Engineer: The target is UPF0310 protein SGO_1818 from Streptococcus gordonii: MTRFWIGVVSKEHVLRGVEGGFCQVCHGKKAPLNRMKKGDYLLYYSPKYQMNDQEKLQAFTAVGKILDDTAYQVEMFEDFFPFRRDVSYYQPVKDCPIEQIRQHPQWRQYASQLRYGHFEVSKDFFLYVFDQMKVDRSRNN

The starting design is an 85-residue minibinder: MPKTSKERYNELAERFADVSHEEFDRVYEELASEPSVDDVGRLIRSKEPDTRAFYLYVLRRVIGDILPRDPELFPLYRKLLAELQ

Predicted complex (target, then binder):
């Protein structure tokens, strides 16, 4: 049974993961990655562009599909070895500010869970947000 | 046999596995808000030993972000981490 997840990650880190084809959640922890199975979907929520920014973003910023069942550890530098999973990201997407999804009946519940950094959501909520992130393919150009 | 850097990191990650996302972020912001590497060092030294260990664990993530943003600062923060751990 396919599951749908939110990860809470600054947009700076989301963009690194999109470029590299990977996800990293909860500051590089292994256990949250192990909860996801191959074929599960990950929706990124970004409270800020960078973790120490004063300016808020508060938008959903990426959507991806988990490609394998095994987390792997990388060396970012000599003293820091976070865990990752390989992800196929939907591209292009546009950011979805929380104002566009606030009316969904489950939003209040999920908003209270953002502090956990990684949690499961319903398929209905996931699809509702993802639909807001799709770029119009009927553009004239 | 001395532990590798990776083994040391894995021990810290296991030790702090149950720390909340919110608590990690609070410490990150505290460290990243200091105006200089010397001020970060003073802050960490002011903590009780168990708290200091957690601050050094979070500092690794802060340093990871400094590397691509401010590569001239990276060696200073790496030296601080080496001195305090």
């Amino acid at each position: 049974m396919t599951r749908f997840w939110i990860g809470v990650v600054s947009k700076e880190h989301v963009l690194r993961g999109v470029e590299g084809g990977f996800c990293q959640v909860c500051h590089g922890k292994k256990a949250p990655l192990n909860r996801m199975k191959k074929g599960d979907y990950l929706l990124y929520y970004s409270p800020k562009y960078q973790m120490n920014d004063q300016e808020k973003l508060q938008a959903f910023t990426a959507v991806g599909k988990i490609l394998d069942d095994t987390a792997y550890q990388v060396e970012m530098f000599e003293d820091f070895f976070p865990f990752r999973r390989d992800v196929s990201y939907y591209q292009p997407v546009k950011d979805c500010p929380i104002e566009q999804i606030r009316q969904h009946p489950q939003w209040r519940q999920y908003a209270s869970q953002l502090r956990y950094g990684h949690f499961e959501v319903s398929k209905d909520f996931f699809l509702y947000v993802f639909d807001q992130m799709k770029v119009d393919r009927s553009r004239n150009n | 046999m001395p532990k590798t850097s990776k083994e040391r990191y894995n021990e810290l990650a296991e030790r702090f596995a149950d720390v909340s996302h919110e608590e990690f972020d609070r410490v990150y912001e505290e460290l990243a808000s200091e105006p200089s590497v010397d001020d970060v060092g003073r802050l960490i030294r002011s903590k009780e030993p168990d708290t200091r260990a957690f601050y050094l664990y979070v500092l690794r993530r802060v340093i990871g972000d400094i590397l691509p943003r401010d590569p001239e600062l990276f060696p200073l923060y790496r030296k601080l981490l080496a001195e305090l751990q």

How does it sit?

Analyst: Binder helices 1, 4 and 5 meet the target loop spanning Phe77 to Phe81. Helix 2 lies across target His27, Lys48 and Met51, while helix 4 also reaches target Glu12, His13 and Arg16. Every structure, gain, loss and tie here is computed rather than measured.

Engineer: Binder His21 hydrogen-bonds to target His27 and touches Arg115, Tyr116 and Gly117. Does the H21E mutant bind less or more avidly than the start?

Analyst: Slightly more avidly, by prediction, so it becomes the current lead. Glu21 keeps the hydrogen bond, touches target Cys26 and forms a salt bridge with Lys29. That added charge pair probably helps.

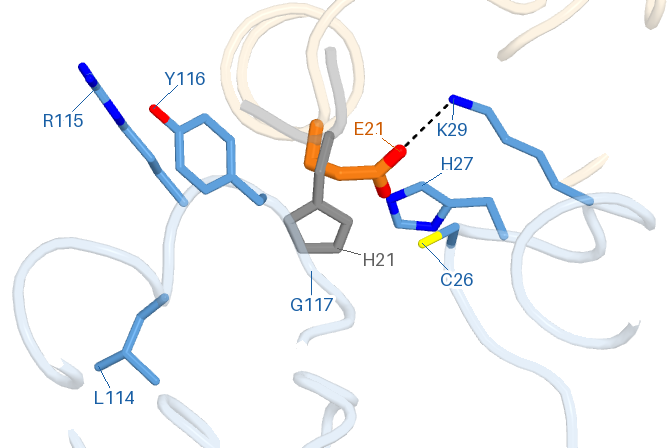
H21E near target Cys26, His27 and Lys29, with the old side chain gray, the new orange and target residues blue. Throughout, dashed lines are the polar contacts of just the one model drawn; only those that persist from model to model count as bonds in the text.

Engineer: Binder Ala32 touches target Asn52, and binder Phe74 rests against target Phe77. How does A32T with F74M fare against the current lead?

Analyst: It is predicted to fare far worse. No reliable pose emerges, so contacts cannot explain why. Branched threonine might fit poorly, or methionine might miss the ring-to-ring packing.

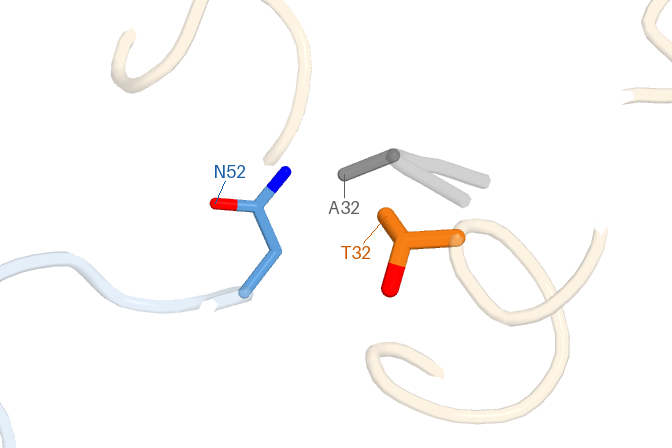
A32T beside target Asn52.

Engineer: Binder Glu29 pairs with target Lys48. Binder Arg61 hydrogen-bonds to target His13, touches Phe80 and lies near Arg16. True or false: E29A with R61E would cost some binding.

Analyst: True, a large loss is predicted. Ala29 has no lasting contact, Glu61 hydrogen-bonds to target His13 and His27, and binder Glu21 loses its bridge to target Lys29. Broken salt bridges are a plausible cause, though neither replacement is isolated.

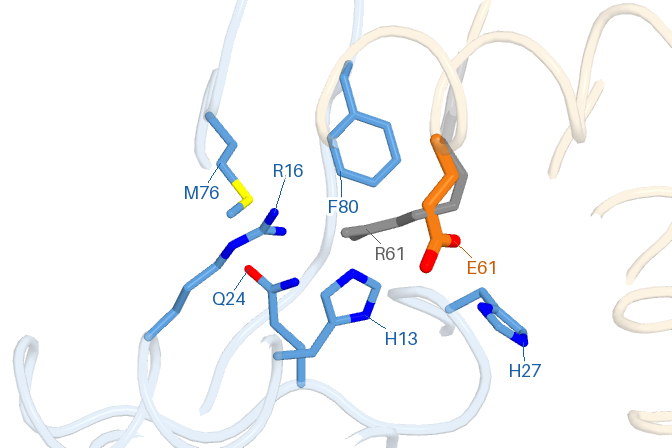
R61E among target His13, Arg16, His27 and Phe80.

Engineer: Binder Asn10 hydrogen-bonds to target Gln73, while Glu21 engages target Cys26, His27 and Lys29. Report the expected outcome of N10Q with E21D.

Analyst: Likely slightly impaired relative to the current lead. Gln10 keeps its bond. Asp21 touches target Cys26, Tyr116 and Gly117 but bonds to neither His27 nor Lys29, perhaps because it is one carbon shorter.

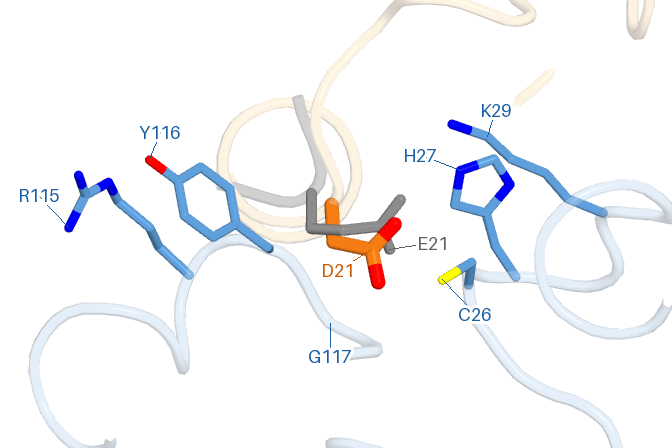
E21D near target Cys26, His27, Lys29 and Tyr116.

Engineer: Binder Arg69 pairs with target Glu12, touches Gln50 and hydrogen-bonds to Asn52. Binder Arg78 touches target Phe77 and pairs with Glu78 and Asp79. Would R69I with R78Q strengthen the grip?

Analyst: No, the modelled grip weakens greatly. Ile69 merely rests against target Glu12, and Gln78 grazes target Phe77 and Glu78. Neutral side chains cannot form those salt bridges, which probably explains the pair's effect.

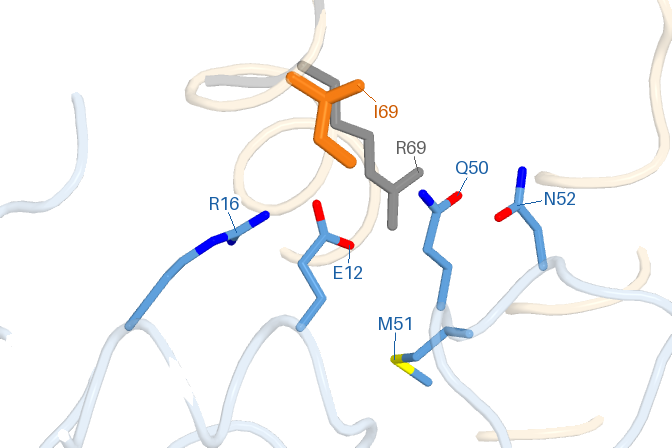
R69I near target Glu12, Arg16, Gln50 and Asn52.

Engineer: Binder Glu34, in a loop, has no stable target contact, and Pro68 in helix 4 just brushes target Arg16. Should E34L with P68Y go into affinity maturation?

Analyst: Yes, the pair seems to boost predicted binding slightly, and both join the current lead. Leu34 still lacks a steady contact, while Tyr68 lies against target Arg16. Aromatic rings suit arginine's flat, charged group, although either replacement could be responsible.

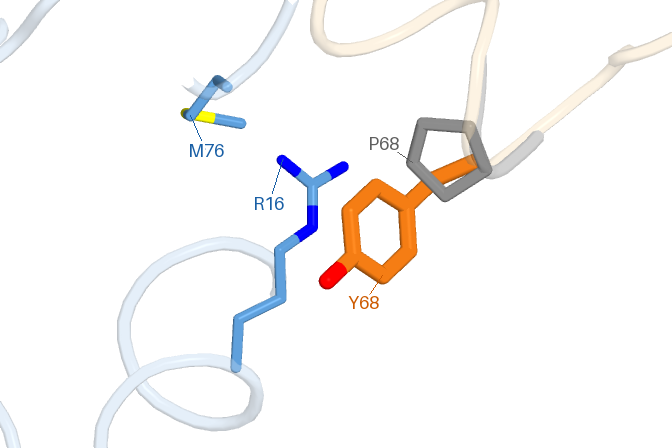
P68Y near target Arg16 and Met76.

Engineer: Binder Ser5 touches target Glu78 and Phe81. Binder Arg61 now rests against target His13 and Phe80, still near Arg16. Does S5P with R61E bind less or more avidly?

Analyst: More avidly, the prediction says, and both carry forward. Pro5 keeps serine's contacts and may steady the start of helix 1. Glu61 keeps the packing, hydrogen-bonds to target His27 and presumably relieves repulsion from Arg16. Credit cannot be divided, but this suggests E29A drove the earlier loss alongside R61E.

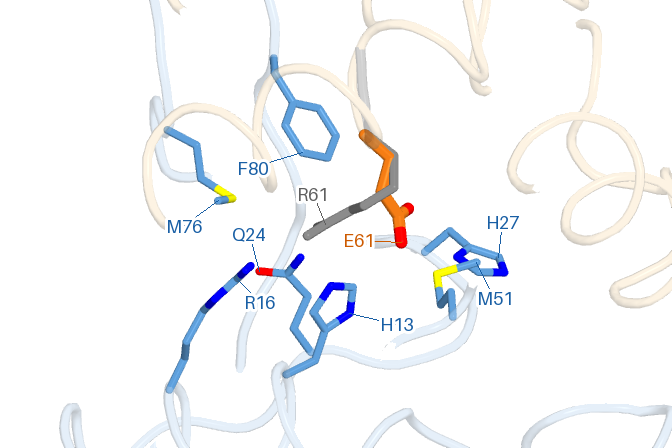
R61E surrounded by target His13, Arg16, His27 and Phe80.

Engineer: Binder Pro5 sits against target Glu78 and Phe81, and Tyr68 against target Arg16. How does P5R with Y68G fare?

Analyst: Far worse, by prediction. Arg5 gains salt bridges to target Glu75 and Asp79, but binder Arg8 loses its own to Asp79, and binder Glu21 its bridge to target Lys29. Gly68 gives up the Arg16 contact and, being flexible, may loosen helix 4.

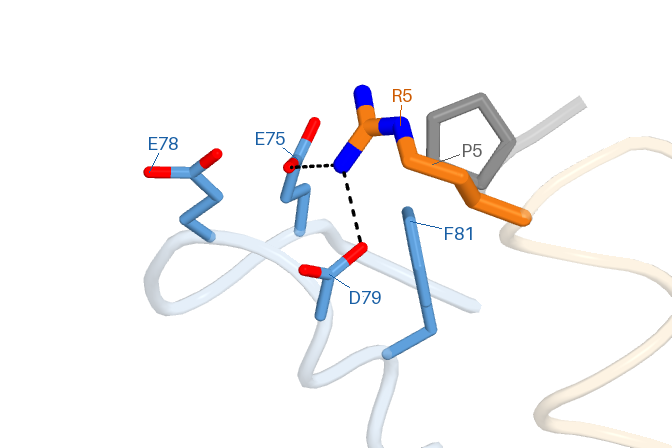
P5R near target Glu75, Glu78, Asp79 and Phe81.

Engineer: Binder Glu22 leans on target Arg115. True or false: E22W would cost some binding.

Analyst: False, predicted binding is retained, and the current lead stays. Trp22 only skims Arg115, so its large ring apparently adds little. Binder Arg8 again loses its bridge to target Asp79, suggesting that bridge is dispensable.

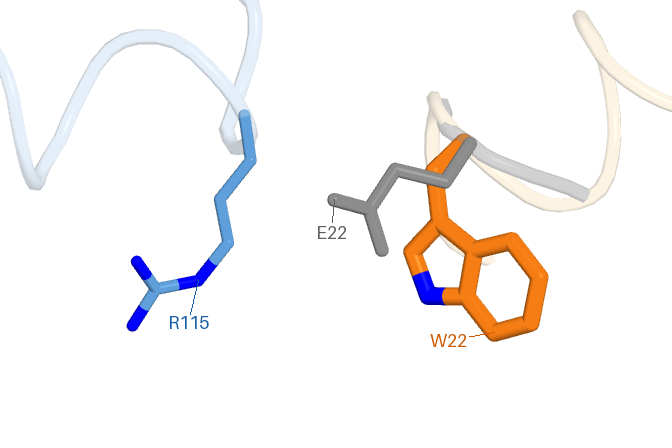
E22W beside target Arg115.

Engineer: Binder Ala32 touches target Asn52, while Glu61 contacts target His13, His27 and Phe80. Report the expected outcome of A32Q with E61H.

Analyst: Likely comparable to the current lead, so neither is kept. Gln32 still meets Asn52. His61 touches target His27 and Phe80 and hydrogen-bonds to the His27 backbone, so a negative charge seems unnecessary here.

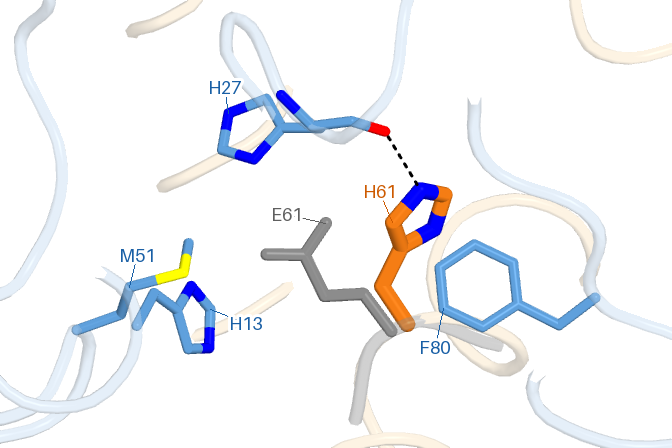
E61H near target His13, His27 and Phe80.

Engineer: Binder Phe24 touches target His27 and Met51. Binder Arg60 lies against target Asp79 and Phe80, hydrogen-bonding to the Asp79 backbone. Would F24H with R60H strengthen the grip?

Analyst: No, computed binding stays roughly where it was, and the current lead stands. His24 keeps only the target His27 contact, while His60 keeps the packing without the hydrogen bond. The remaining packing may be enough.

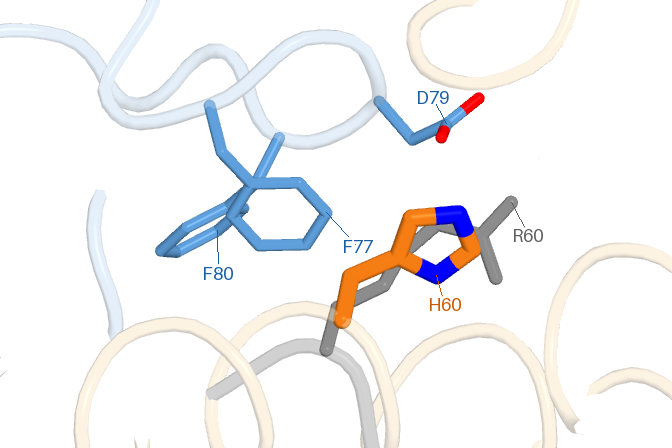
R60H near target Phe77, Asp79 and Phe80.

Engineer: Binder Tyr68 rests on target Arg16, and the terminal Gln85 hydrogen-bonds to target Asp79. Should Y68I with Q85N go into affinity maturation?

Analyst: They are optional, since predicted binding seems unaffected, and neither is adopted. Ile68 still lies against Arg16, suggesting that bulk serves without a ring. The shorter Asn85 scarcely reaches Asp79.

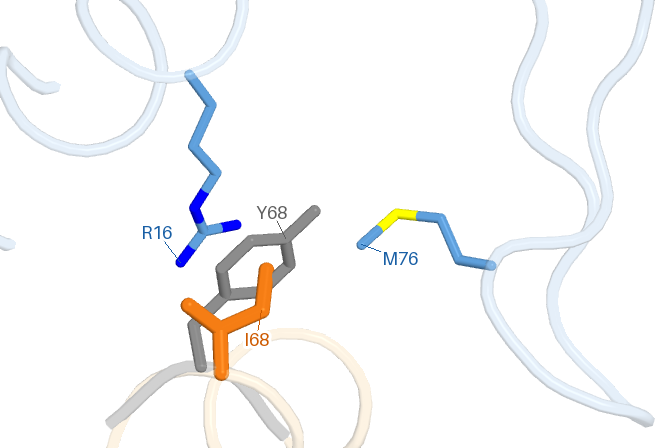
Y68I near target Arg16 and Met76.

Engineer: Binder Phe24 contacts target His27 and Met51, and binder Arg78 now pairs with target Glu78 alone. Does F24Q with R78K bind less or more avidly?

Analyst: Far less avidly, as modelled. The pose is too uncertain to read contacts from. Glutamine removes the ring that histidine preserved, and lysine keeps the charge without arginine's broad hydrogen-bonding group. Either could matter.

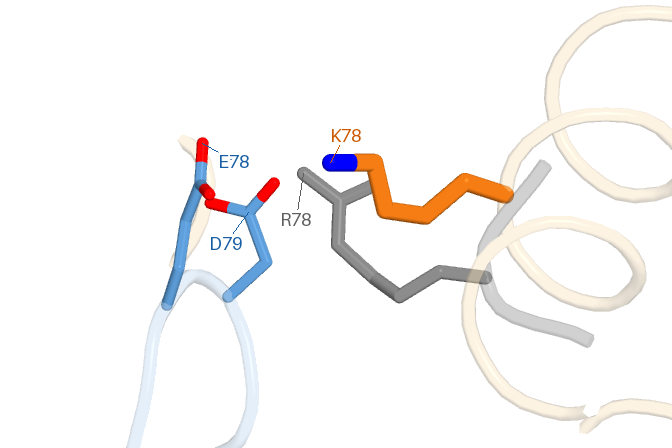
R78K near target Glu78 and Asp79, with the old binder laid onto the new pose.

Engineer: Binder Ala32 sits against target Asn52. How does A32Q fare alone?

Analyst: About equally in the prediction, so alanine stays. Gln32 keeps the same contact. There appears to be room for a longer side chain, but no reward.

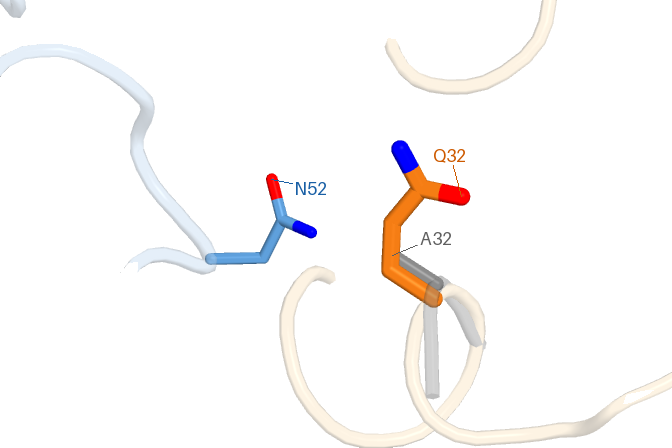
A32Q beside target Asn52.

Engineer: Binder Glu61 touches target His13 and Phe80 and hydrogen-bonds to His27. True or false: E61Y would cost some binding.

Analyst: False, binding is expected to hold about level, and glutamate stays. Tyr61 touches target His27 and Phe80 and hydrogen-bonds to the His27 backbone. Glutamate, histidine and tyrosine may all suit because they reach His27 without arginine's fixed positive charge.

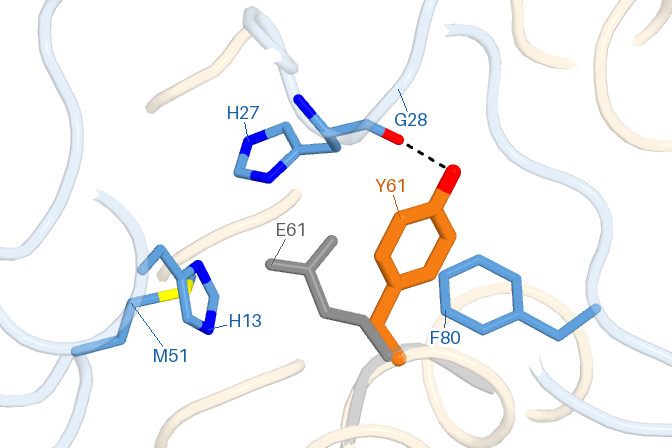
E61Y near target His13, His27 and Phe80.

Engineer: Which design is best overall?

Analyst: The one carrying S5P, H21E, E34L, R61E and P68Y, predicted to be far better than the start, with a confidently modelled interface: MPKTPKERYNELAERFADVSEEEFDRVYEELASLPSVDDVGRLIRSKEPDTRAFYLYVLREVIGDILYRDPELFPLYRKLLAELQ

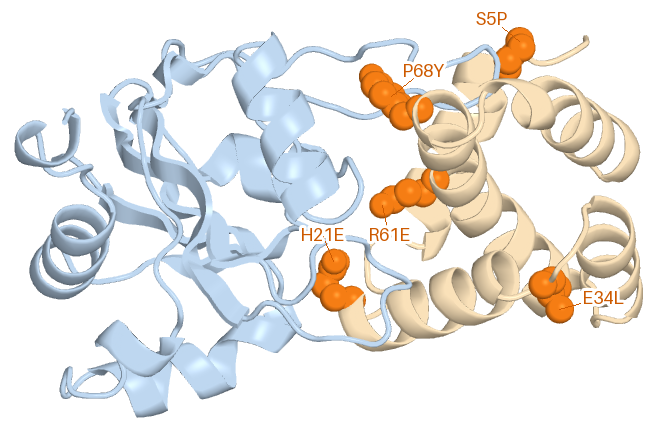
The final complex, with the target pale blue, the binder pale orange and side chains differing from the start as orange spheres.

Engineer: What does this target want from a binder?

Analyst: The predictions favor matched charges: binder Glu21 and Glu29 facing target Lys29 and Lys48, and binder Arg69 and Arg78 facing target Glu12 and Glu78. The favored design also sets binder Tyr9 and Phe74 against the target's phenylalanine-rich loop, and a ring at binder position 24 against target His27.

Elsewhere on the binder, position 61 appears to suit a hydrogen-bonding partner for target His27 rather than arginine, position 68 a bulky side chain, and position 5 proline. Positions 22, 60 and 85 tolerate the replacements tried.

The predictions argue against neutralizing those charge pairs or shortening Glu21, and against the combinations A32T with F74M, P5R with Y68G, and F24Q with R78K. Every large loss comes from a double mutant, so blame on any single position remains an inference.